Shaping a minibinder for a DUF4907 protein

A phenylalanine juts from a beta strand of the DUF4907 domain-containing protein from a Chitinophagaceae bacterium, offering a flat, greasy ring to an approaching partner. That protein is our target, and the partner is a helical minibinder of 69 residues. All structures and binding outcomes here are computed predictions, not measurements.

Target sequence: MKHLILVFSLCISAAAAQAQDSLKHSSVKNIQPPGQPSKQELAKMKAANIKKAAKTQFQYFIIHADSARYGYSIYADGNLYIQQTTIPSLQGNRGFADTASAGRTARFAIRKIKAGEIPPTISVADLKKMNIK

Starting binder: DEEEEELEEEESQMLKFMERMVRAYRKNGRDKEKLKRLLERLAKSIANPPIRRFMLRLIKRYFKELEEQ

In silico complex, binder last:
């Protein structure tokens, strides 16, 4: 538990902090809430993410989770980027029922990263399409 | 035959992965012993037994060779 939480928190904090820094408030004249990037800025960020991901080597592994369940880890150029021991977007703290489900989700997450979604968002609808239970 | 070729390809990919991981951690000035223990924890978490065993053997061999230099 302790080492899994440390590794997970470190990777999430680094990714979240980087994304949050990009979205920091930049205007002082704005009447609307600050920190919302324009549609053009979002497109530029996505294009930059796609370009960076194209130069990145991703590797995933299926890992053990609690109660005879599974998760995955994703590495970017040898650095741990994501360690997911529970099914994303579902309530509860259960992992994937089998290695095939974990693998489908890991590969889907990598596809989203390569499409410029950093961090990758996996919705309940996505889980249903991949037959994740 | 096909199983043997698939295993050799997986082993080649694992070697490339480990080399990338070592290079990334060396850039950050990390202690060799801490890196070895991190890699061992990663390998032990892998659910597929043949891949887990190969990764553990690769880690042991790599760091043994470093000590001999």
């Amino acid at each position: 538990m302790k080492h899994l939480i440390l590794v997970f928190s470190l990777c999430i904090s680094a990714a979240a902090a980087q994304a949050q820094d990009s979205l920091k408030h930049s205007s002082v004249k704005n009447i609307q809430p600050p920190g919302q990037p324009s549609k053009q800025e979002l497109a530029k960020m996505k294009a930059a993410n796609i370009k960076k991901a194209a130069k990145t080597q991703f590797q995933y592994f299926i890992i053990h989770a609690d109660s005879a369940r599974y998760g995955y880890s994703i590495y970017a150029d040898g650095n741990l980027y994501i360690q997911q021991t529970t099914i994303p977007s579902l309530q509860g703290n259960r992992g994937f029922a089998d290695t095939a489900s974990a693998g489908r989700t890991a590969r889907f997450a990598i596809r989203k990263i390569k499409a410029g979604e950093i961090p990758p968002t996996i919705s309940v609808a996505d889980l249903k399409k991949m037959n994740i239970k | 035959d096909e199983e043997e070729e698939e295993l050799e390809e997986e082993e080649s990919q694992m070697l490339k992965f480990m080399e990338r991981m070592v290079r990334a951690y060396r850039k950050n000035g990390r202690d060799k012993e801490k890196l070895k223990r991190l890699l061992e924890r990663l390998a032990k978490s892998i659910a597929n037994p043949p891949i887990r065993r190969f990764m553990l053997r690769l880690i042991k061999r790599y760091f043994k060779e470093l000590e001999e230099q």

The ring belongs to the target's Phe61. At the start, the binder meets it with Met14 and Phe17 from helix 1, and with Ile46 from the loop after helix 2. Nearby, binder Ser45 and Ala47 form backbone hydrogen bonds with target His64 and Ile62, respectively. Each step mutates the best design so far, called the parent, and is judged against it.

The first step, R20K in helix 1, leaves predicted binding about the same. Arg20 rests against target Gln57, whereas the lysine lies against target Asp77 in a shifted pose. One long, positive side chain apparently serves as well as the other, and the parent stays.

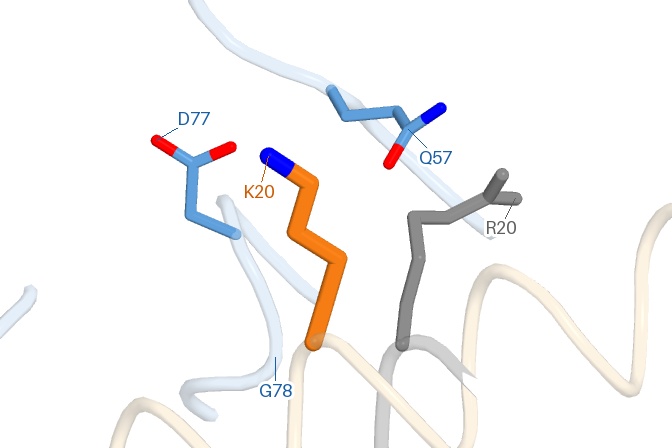
R20K, with the old side chain in gray, the new one in orange, and target Gln57, Asp77 and Gly78 in blue. Only one of the repeated predictions is pictured each time, with dashes for its possible hydrogen bonds; the discussion ignores those that don't recur across predictions.

Pairing F17S with A47R makes the modelled interaction far weaker. In the parent, Phe17 touches target Gln59, Phe61 and Tyr75, while Ala47 nestles among target Ile62, Ile63 and Tyr70. The variant cannot be placed reliably. Losing a large ring, crowding a small space, or both could be responsible.

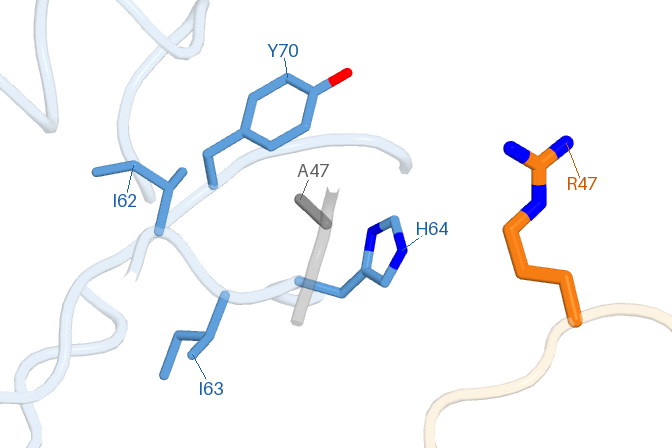
A47R laid onto the parent's pose, beside target Ile62, Ile63, His64 and Tyr70.

F17L on its own comes out far behind in the prediction, with no trustworthy binding arrangement. Leucine is still hydrophobic, so greasiness alone seems insufficient at position 17. It probably lacks the reach and broad face with which phenylalanine spans target Phe61 and Tyr75.

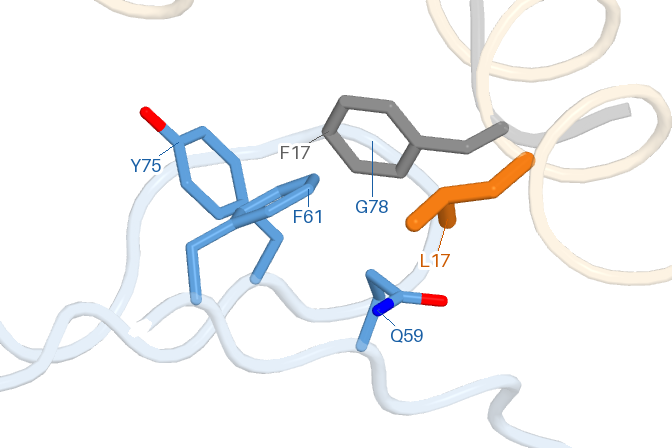
F17L laid onto the parent's pose, among target Gln59, Phe61, Tyr75 and Gly78.

With F17L, I46D and A47Y together, predicted binding is much weaker, and the pose is again uncertain. Aspartate puts a charge where Ile46 met target Phe61, and tyrosine adds bulk beside the target strand. Both look unfavorable, but F17L causes a large drop by itself, so their share is unknown.

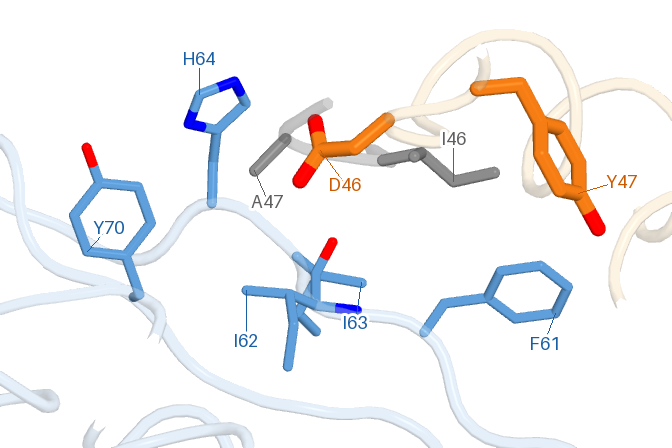
A47Y and I46D overlaid on the parent's pose, near target Phe61, Ile62, His64 and Tyr70.

The combination of A47G and M55F is predicted to impair binding severely. Glycine removes the methyl group that sat against target Ile62, Ile63 and Tyr70, and may loosen the loop. Met55, in helix 3, has no consistent target contact in this parent. No dependable complex emerges, and the two effects cannot be separated.

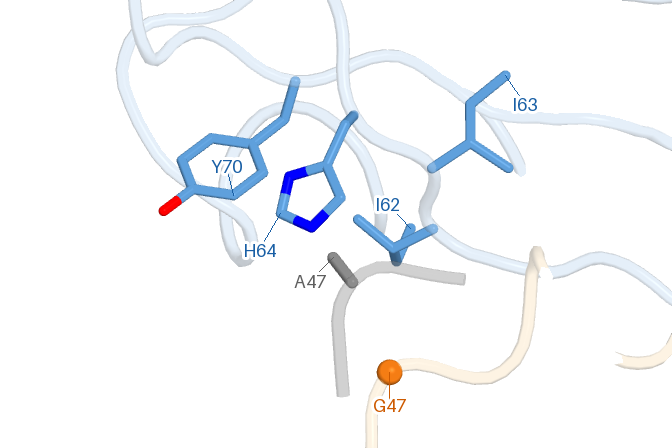
A47G overlaid on the parent's pose, with target Ile62, Ile63, His64 and Tyr70.

Q13N, in helix 1, comes out far ahead in the prediction. Gln13 made no lasting contact, while Asn13 forms a hydrogen bond, involving backbone, with target Gln57. The side chain keeps its amide but is a carbon shorter, which may let the helix settle more comfortably against the target. This design becomes the parent.

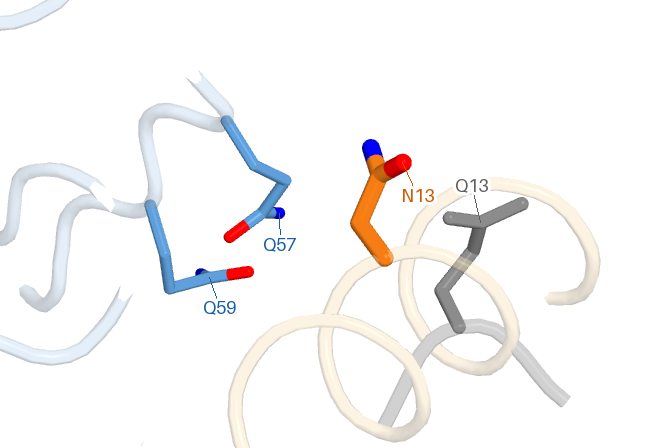
Q13N beside target Gln57 and Gln59.

Next come A24K and S45M, and the modelled interaction gets weaker. In helix 1, Ala24 only grazed target Asp77 and Asn79, and the lysine now hydrogen bonds to Asn79. Met45 keeps serine's contacts with target Ile63 and His64. However, the pose shifts, and binder Met55 loses the contact it makes with target Phe61 in this parent.

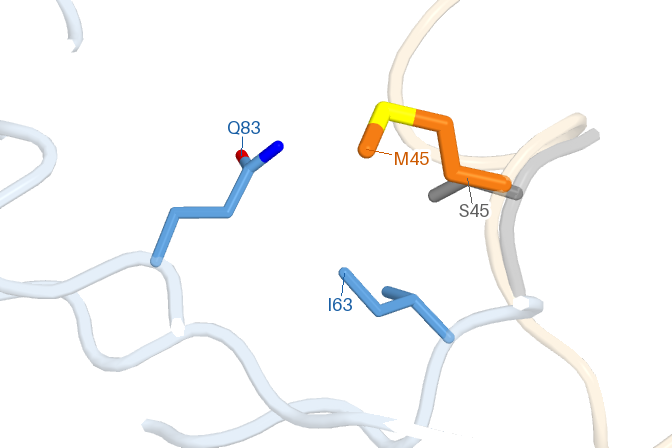
S45M near target Ile63 and Gln83.

S45M alone also weakens predicted binding. The backbone bond to target His64 survives, and the longer side chain reaches target Gln83. Elsewhere, binder Met21 gains target Tyr75, but binder Leu42 leaves both Phe61 and Tyr75, and Met55 leaves Phe61. Bulk at the end of helix 2 may pry the binder off this aromatic patch.

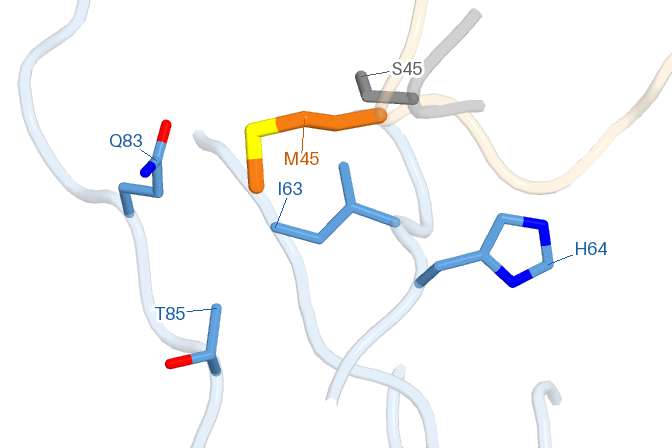
S45M with target Ile63, His64, Gln83 and Thr85.

A step combining R37W, R41H and A47G falls far behind in the prediction and yields no reliable pose. Neither helix 2 arginine had a steady hold on the target, whereas Ala47 fitted against target Ile62, Ile63, His64 and Tyr70. Glycine is the natural suspect, given its earlier appearance, although it is never tested alone.

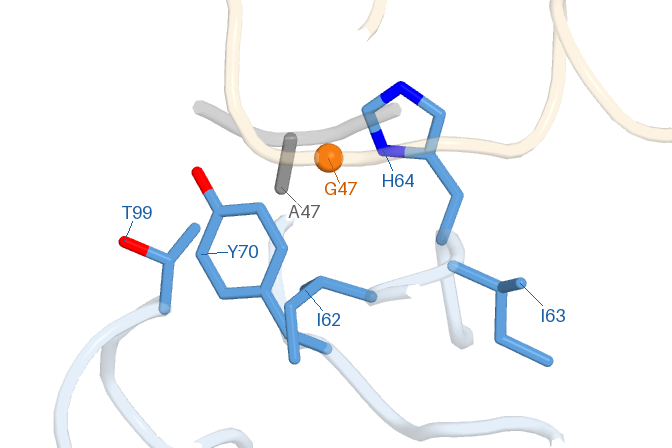
A47G among target Ile62, Ile63, His64, Tyr70 and Thr99.

E10Q, F17Y and A24K, all in helix 1, are together predicted to improve binding. Where Glu10 had no regular partner, Gln10 hydrogen bonds to the backbone of target Tyr60 and Ile62 and lies against Phe61 and Ile62. An amide suits a strand edge because it can both donate and accept hydrogen bonds. Tyr17 keeps a ring against target Phe61 and Tyr75 and adds a bond to the Gly78 backbone, while Lys24 makes only glancing contact.

The pose also shifts, bringing binder Glu2 into a salt bridge with target Arg104 and taking binder Met55 off Phe61. No single mutation can claim the gain, and all three carry forward.

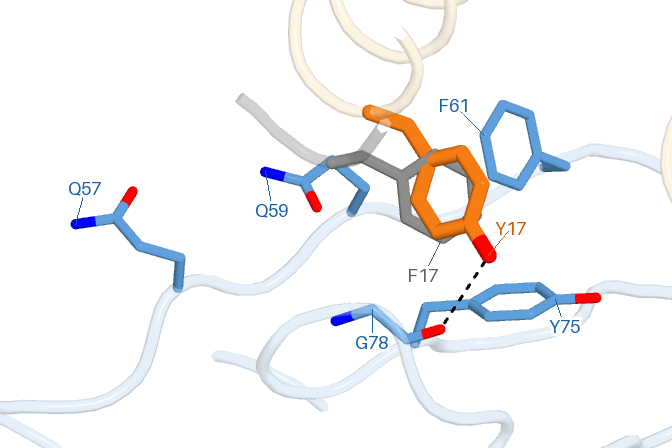
F17Y with target Gln57, Gln59, Phe61, Tyr75 and Gly78.

Adding D31S and S45Q gives weaker predicted binding. Loop position 31 stays out of contact either way. Gln45 retains the backbone bond to target His64 and leans on Ile63, but binder Tyr17 loses its bond to target Gly78, and binder Ile46 slips off Phe61. As with methionine, a longer side chain at 45 seems to disturb contacts elsewhere.

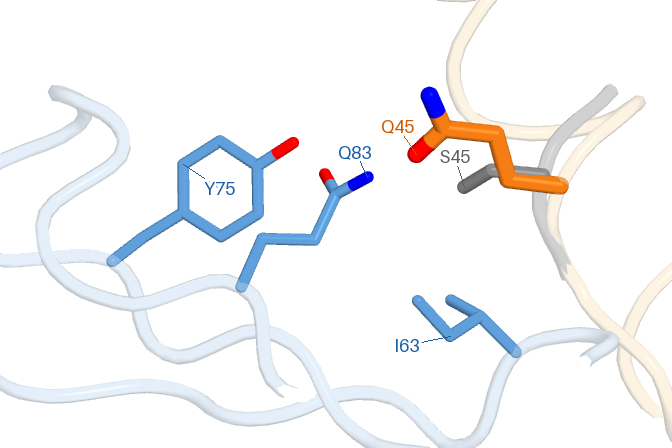
S45Q near target Ile63, Tyr75 and Gln83.

E2T, at the start of helix 1, is predicted to impair binding. Glu2 lay against target Ala100 and paired with Arg104, while the short, neutral threonine merely brushes Ala100. Binder Asp1 picks up a salt bridge with target Arg107, which apparently does not make up the loss.

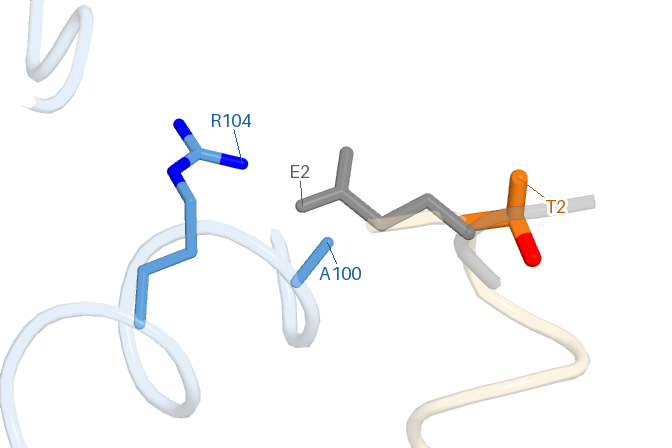
E2T beside target Ala100 and Arg104.

With M14L and R20I in helix 1, the modelled interaction gets stronger. Met14 had only a faint contact with target Phe61 in this parent, and Leu14 sits against the ring. Ile20 still meets target Gln57 and Asp77, though without arginine's salt bridge to Asp77. Binder Tyr17 trades its Gly78 hydrogen bond for contact with target Gln59. Closer nonpolar packing plausibly outweighs the lost polar bonds, and both mutations are kept.

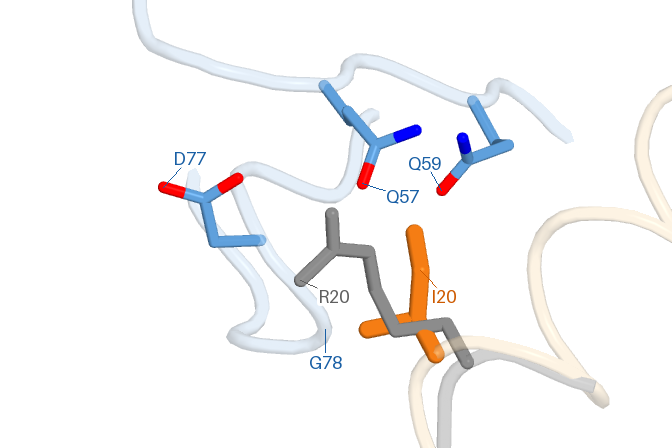
R20I with target Gln57, Gln59, Asp77 and Gly78.

E6Q, I46S and A47V together land far behind in the prediction. In helix 1, Glu6 hydrogen bonded to target Tyr60 and formed a salt bridge with Arg107. Gln6 bonds to Arg107 and the Thr99 backbone, but gives up Tyr60 and the charge pairing. Ser46 loses isoleucine's light touch on target Phe61. Val47 keeps alanine's neighbors but not its backbone bond to target Ile62. Any of these losses could contribute.

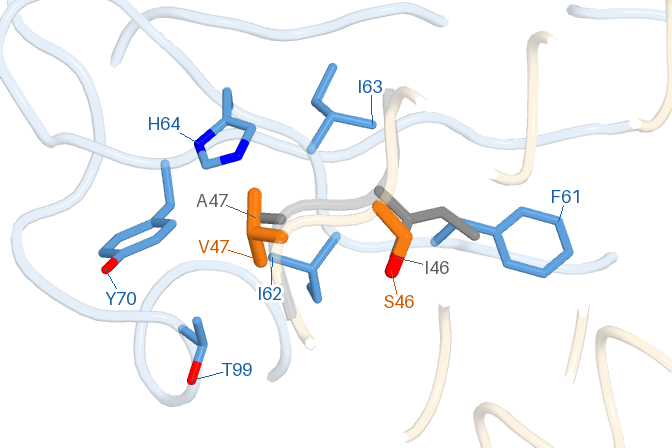
A47V and I46S near target Phe61, Ile62, Ile63, His64 and Tyr70.

When E2F is paired with Q10I, predicted binding is far weaker. Phe2 finds no stable contact to replace the salt bridge with target Arg104. Ile10, whose side chain cannot hydrogen bond, loses the link to the target's Tyr60 backbone. Binder Glu6 also loses its bond to Tyr60, and Asn13 its contact there, suggesting a looser grip along helix 1.

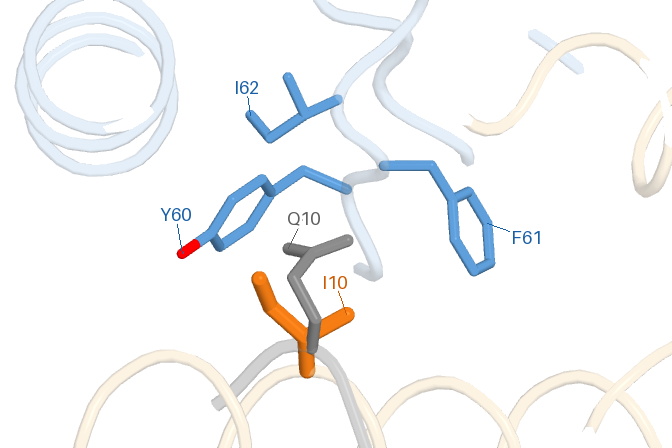
Q10I alongside target Tyr60, Phe61 and Ile62.

I46L with K60A comes out ahead in the prediction. Ile46 only skimmed the target in this parent, whereas Leu46 presses against Phe61 and makes a backbone hydrogen bond to target His64. Moving the side chain's branch point outward may help the loop fit. Binder position 60, in helix 3, has no regular target contact before or after, so leucine is the likelier contributor, though it is not isolated. Both mutations join the parent.

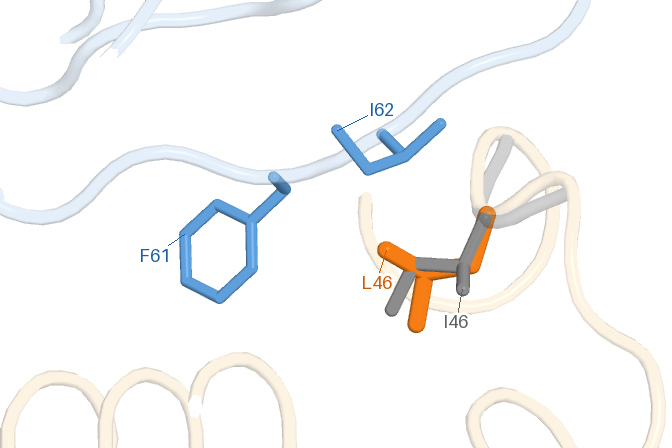
I46L beside target Phe61 and Ile62.

Combining L14Y, Y17M and L42P weakens the modelled interaction. All three new residues still touch target Phe61, and Met17 and Pro42 still reach Tyr75, so their own contacts explain little. Elsewhere, binder Gln10 loses its bond to target Tyr60, and binder Lys24 its bond to target Asn79. Altered shapes around the ring, or a proline straining helix 2, could be the cause.

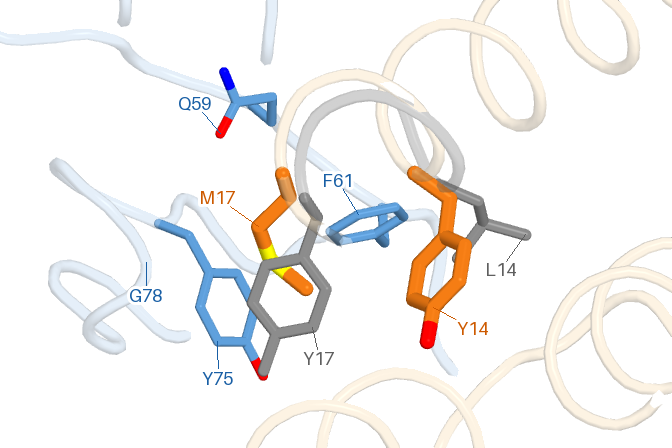
Y17M and L14Y among target Gln59, Phe61, Tyr75 and Gly78.

E2K plus A47V is predicted to impair binding greatly. Lys2 brings a positive charge to the position that paired with target Arg104, and its contacts vanish. Binder Glu6 also lets go of target Tyr60 and Ile62, although binder Glu9 gains a salt bridge with Arg107. Val47 preserves alanine's contacts this time, including the backbone bond. That points toward the charge reversal without clearing valine.

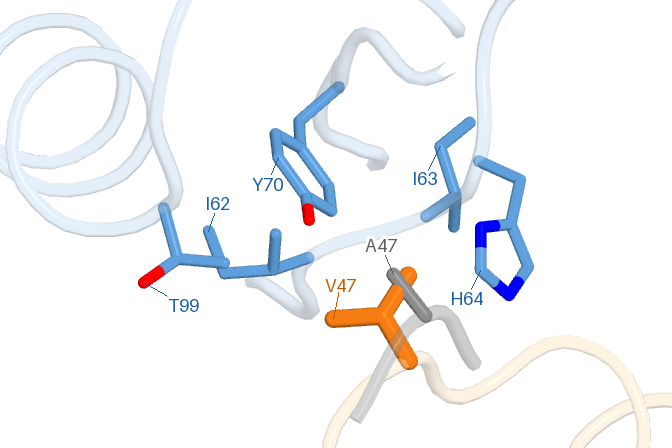
A47V with target Ile62, Ile63, His64, Tyr70 and Thr99.

E3D and E6D shorten two acidic side chains in helix 1, and predicted binding is weaker. Position 3 is marginal to the interface in both forms. Asp6, however, loses glutamate's hold on target Tyr60, Ile62 and Arg107, and binder Glu2 parts from target Ala100 and Arg104. Since charge is unchanged, shorter reach or aspartate's poorer fit in a helix may explain the result.

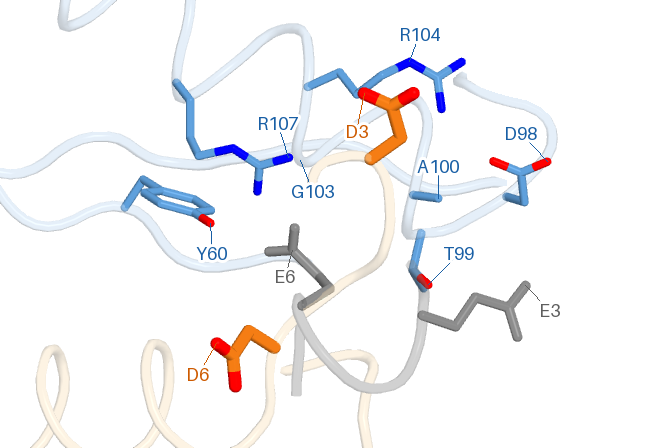
E6D and E3D near target Tyr60, Thr99, Ala100, Arg104 and Arg107.

The best design overall is the parent formed at the I46L and K60A step. It carries E10Q, Q13N, M14L, F17Y, R20I, A24K, I46L and K60A, and its predicted binding is far stronger than that of the starting design, with a confidently modelled interface.

Final binder: DEEEEELEEQESNLLKYMEIMVRKYRKNGRDKEKLKRLLERLAKSLANPPIRRFMLRLIARYFKELEEQ

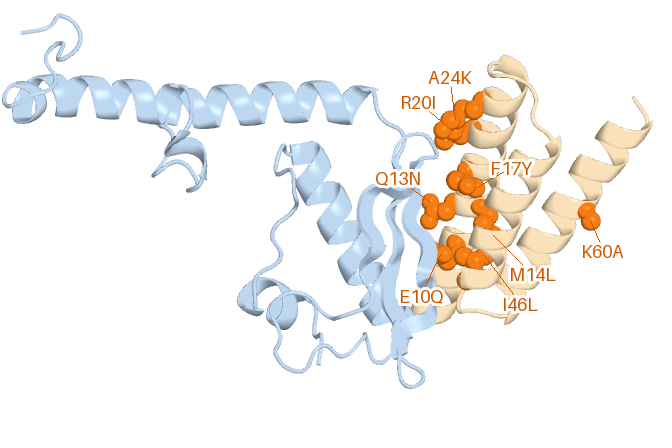
The final complex, with the target in pale blue, the binder in pale orange, and side chains that differ from the start as orange spheres.

For this target, the predictions favor a close hydrophobic fit around Phe61 and the neighboring Tyr75, supplied by binder Leu14, Tyr17, Leu42 and Leu46. Position 17 does best with an aromatic ring, and leucine is a poor substitute. Position 20, toward the rim, is more tolerant and can do without a salt bridge.

They also favor hydrogen bonds along the target strand from Tyr60 to His64. In the final model, the amides of binder Gln10 and Asn13 engage that strand's backbone, while the binder's own backbone at positions 45 to 47 holds His64 and Ile62. Small side chains appear to suit this close approach, with serine at 45 and alanine at 47. Every variant that replaces Ala47 falls far behind in the prediction, although each carries other mutations too. Facing the target's helix, glutamates at binder positions 2 and 6 provide the charge and length to meet Arg104 and Arg107.

The changes to avoid, as far as these predictions go, are dropping the ring at 17, lengthening the side chain at 45 and removing the negative charge at 2. Combined mutations also argue, less directly, against a shorter or neutral residue at 6, a nonpolar one at 10, a polar one at 46, and either glycine or added bulk at 47.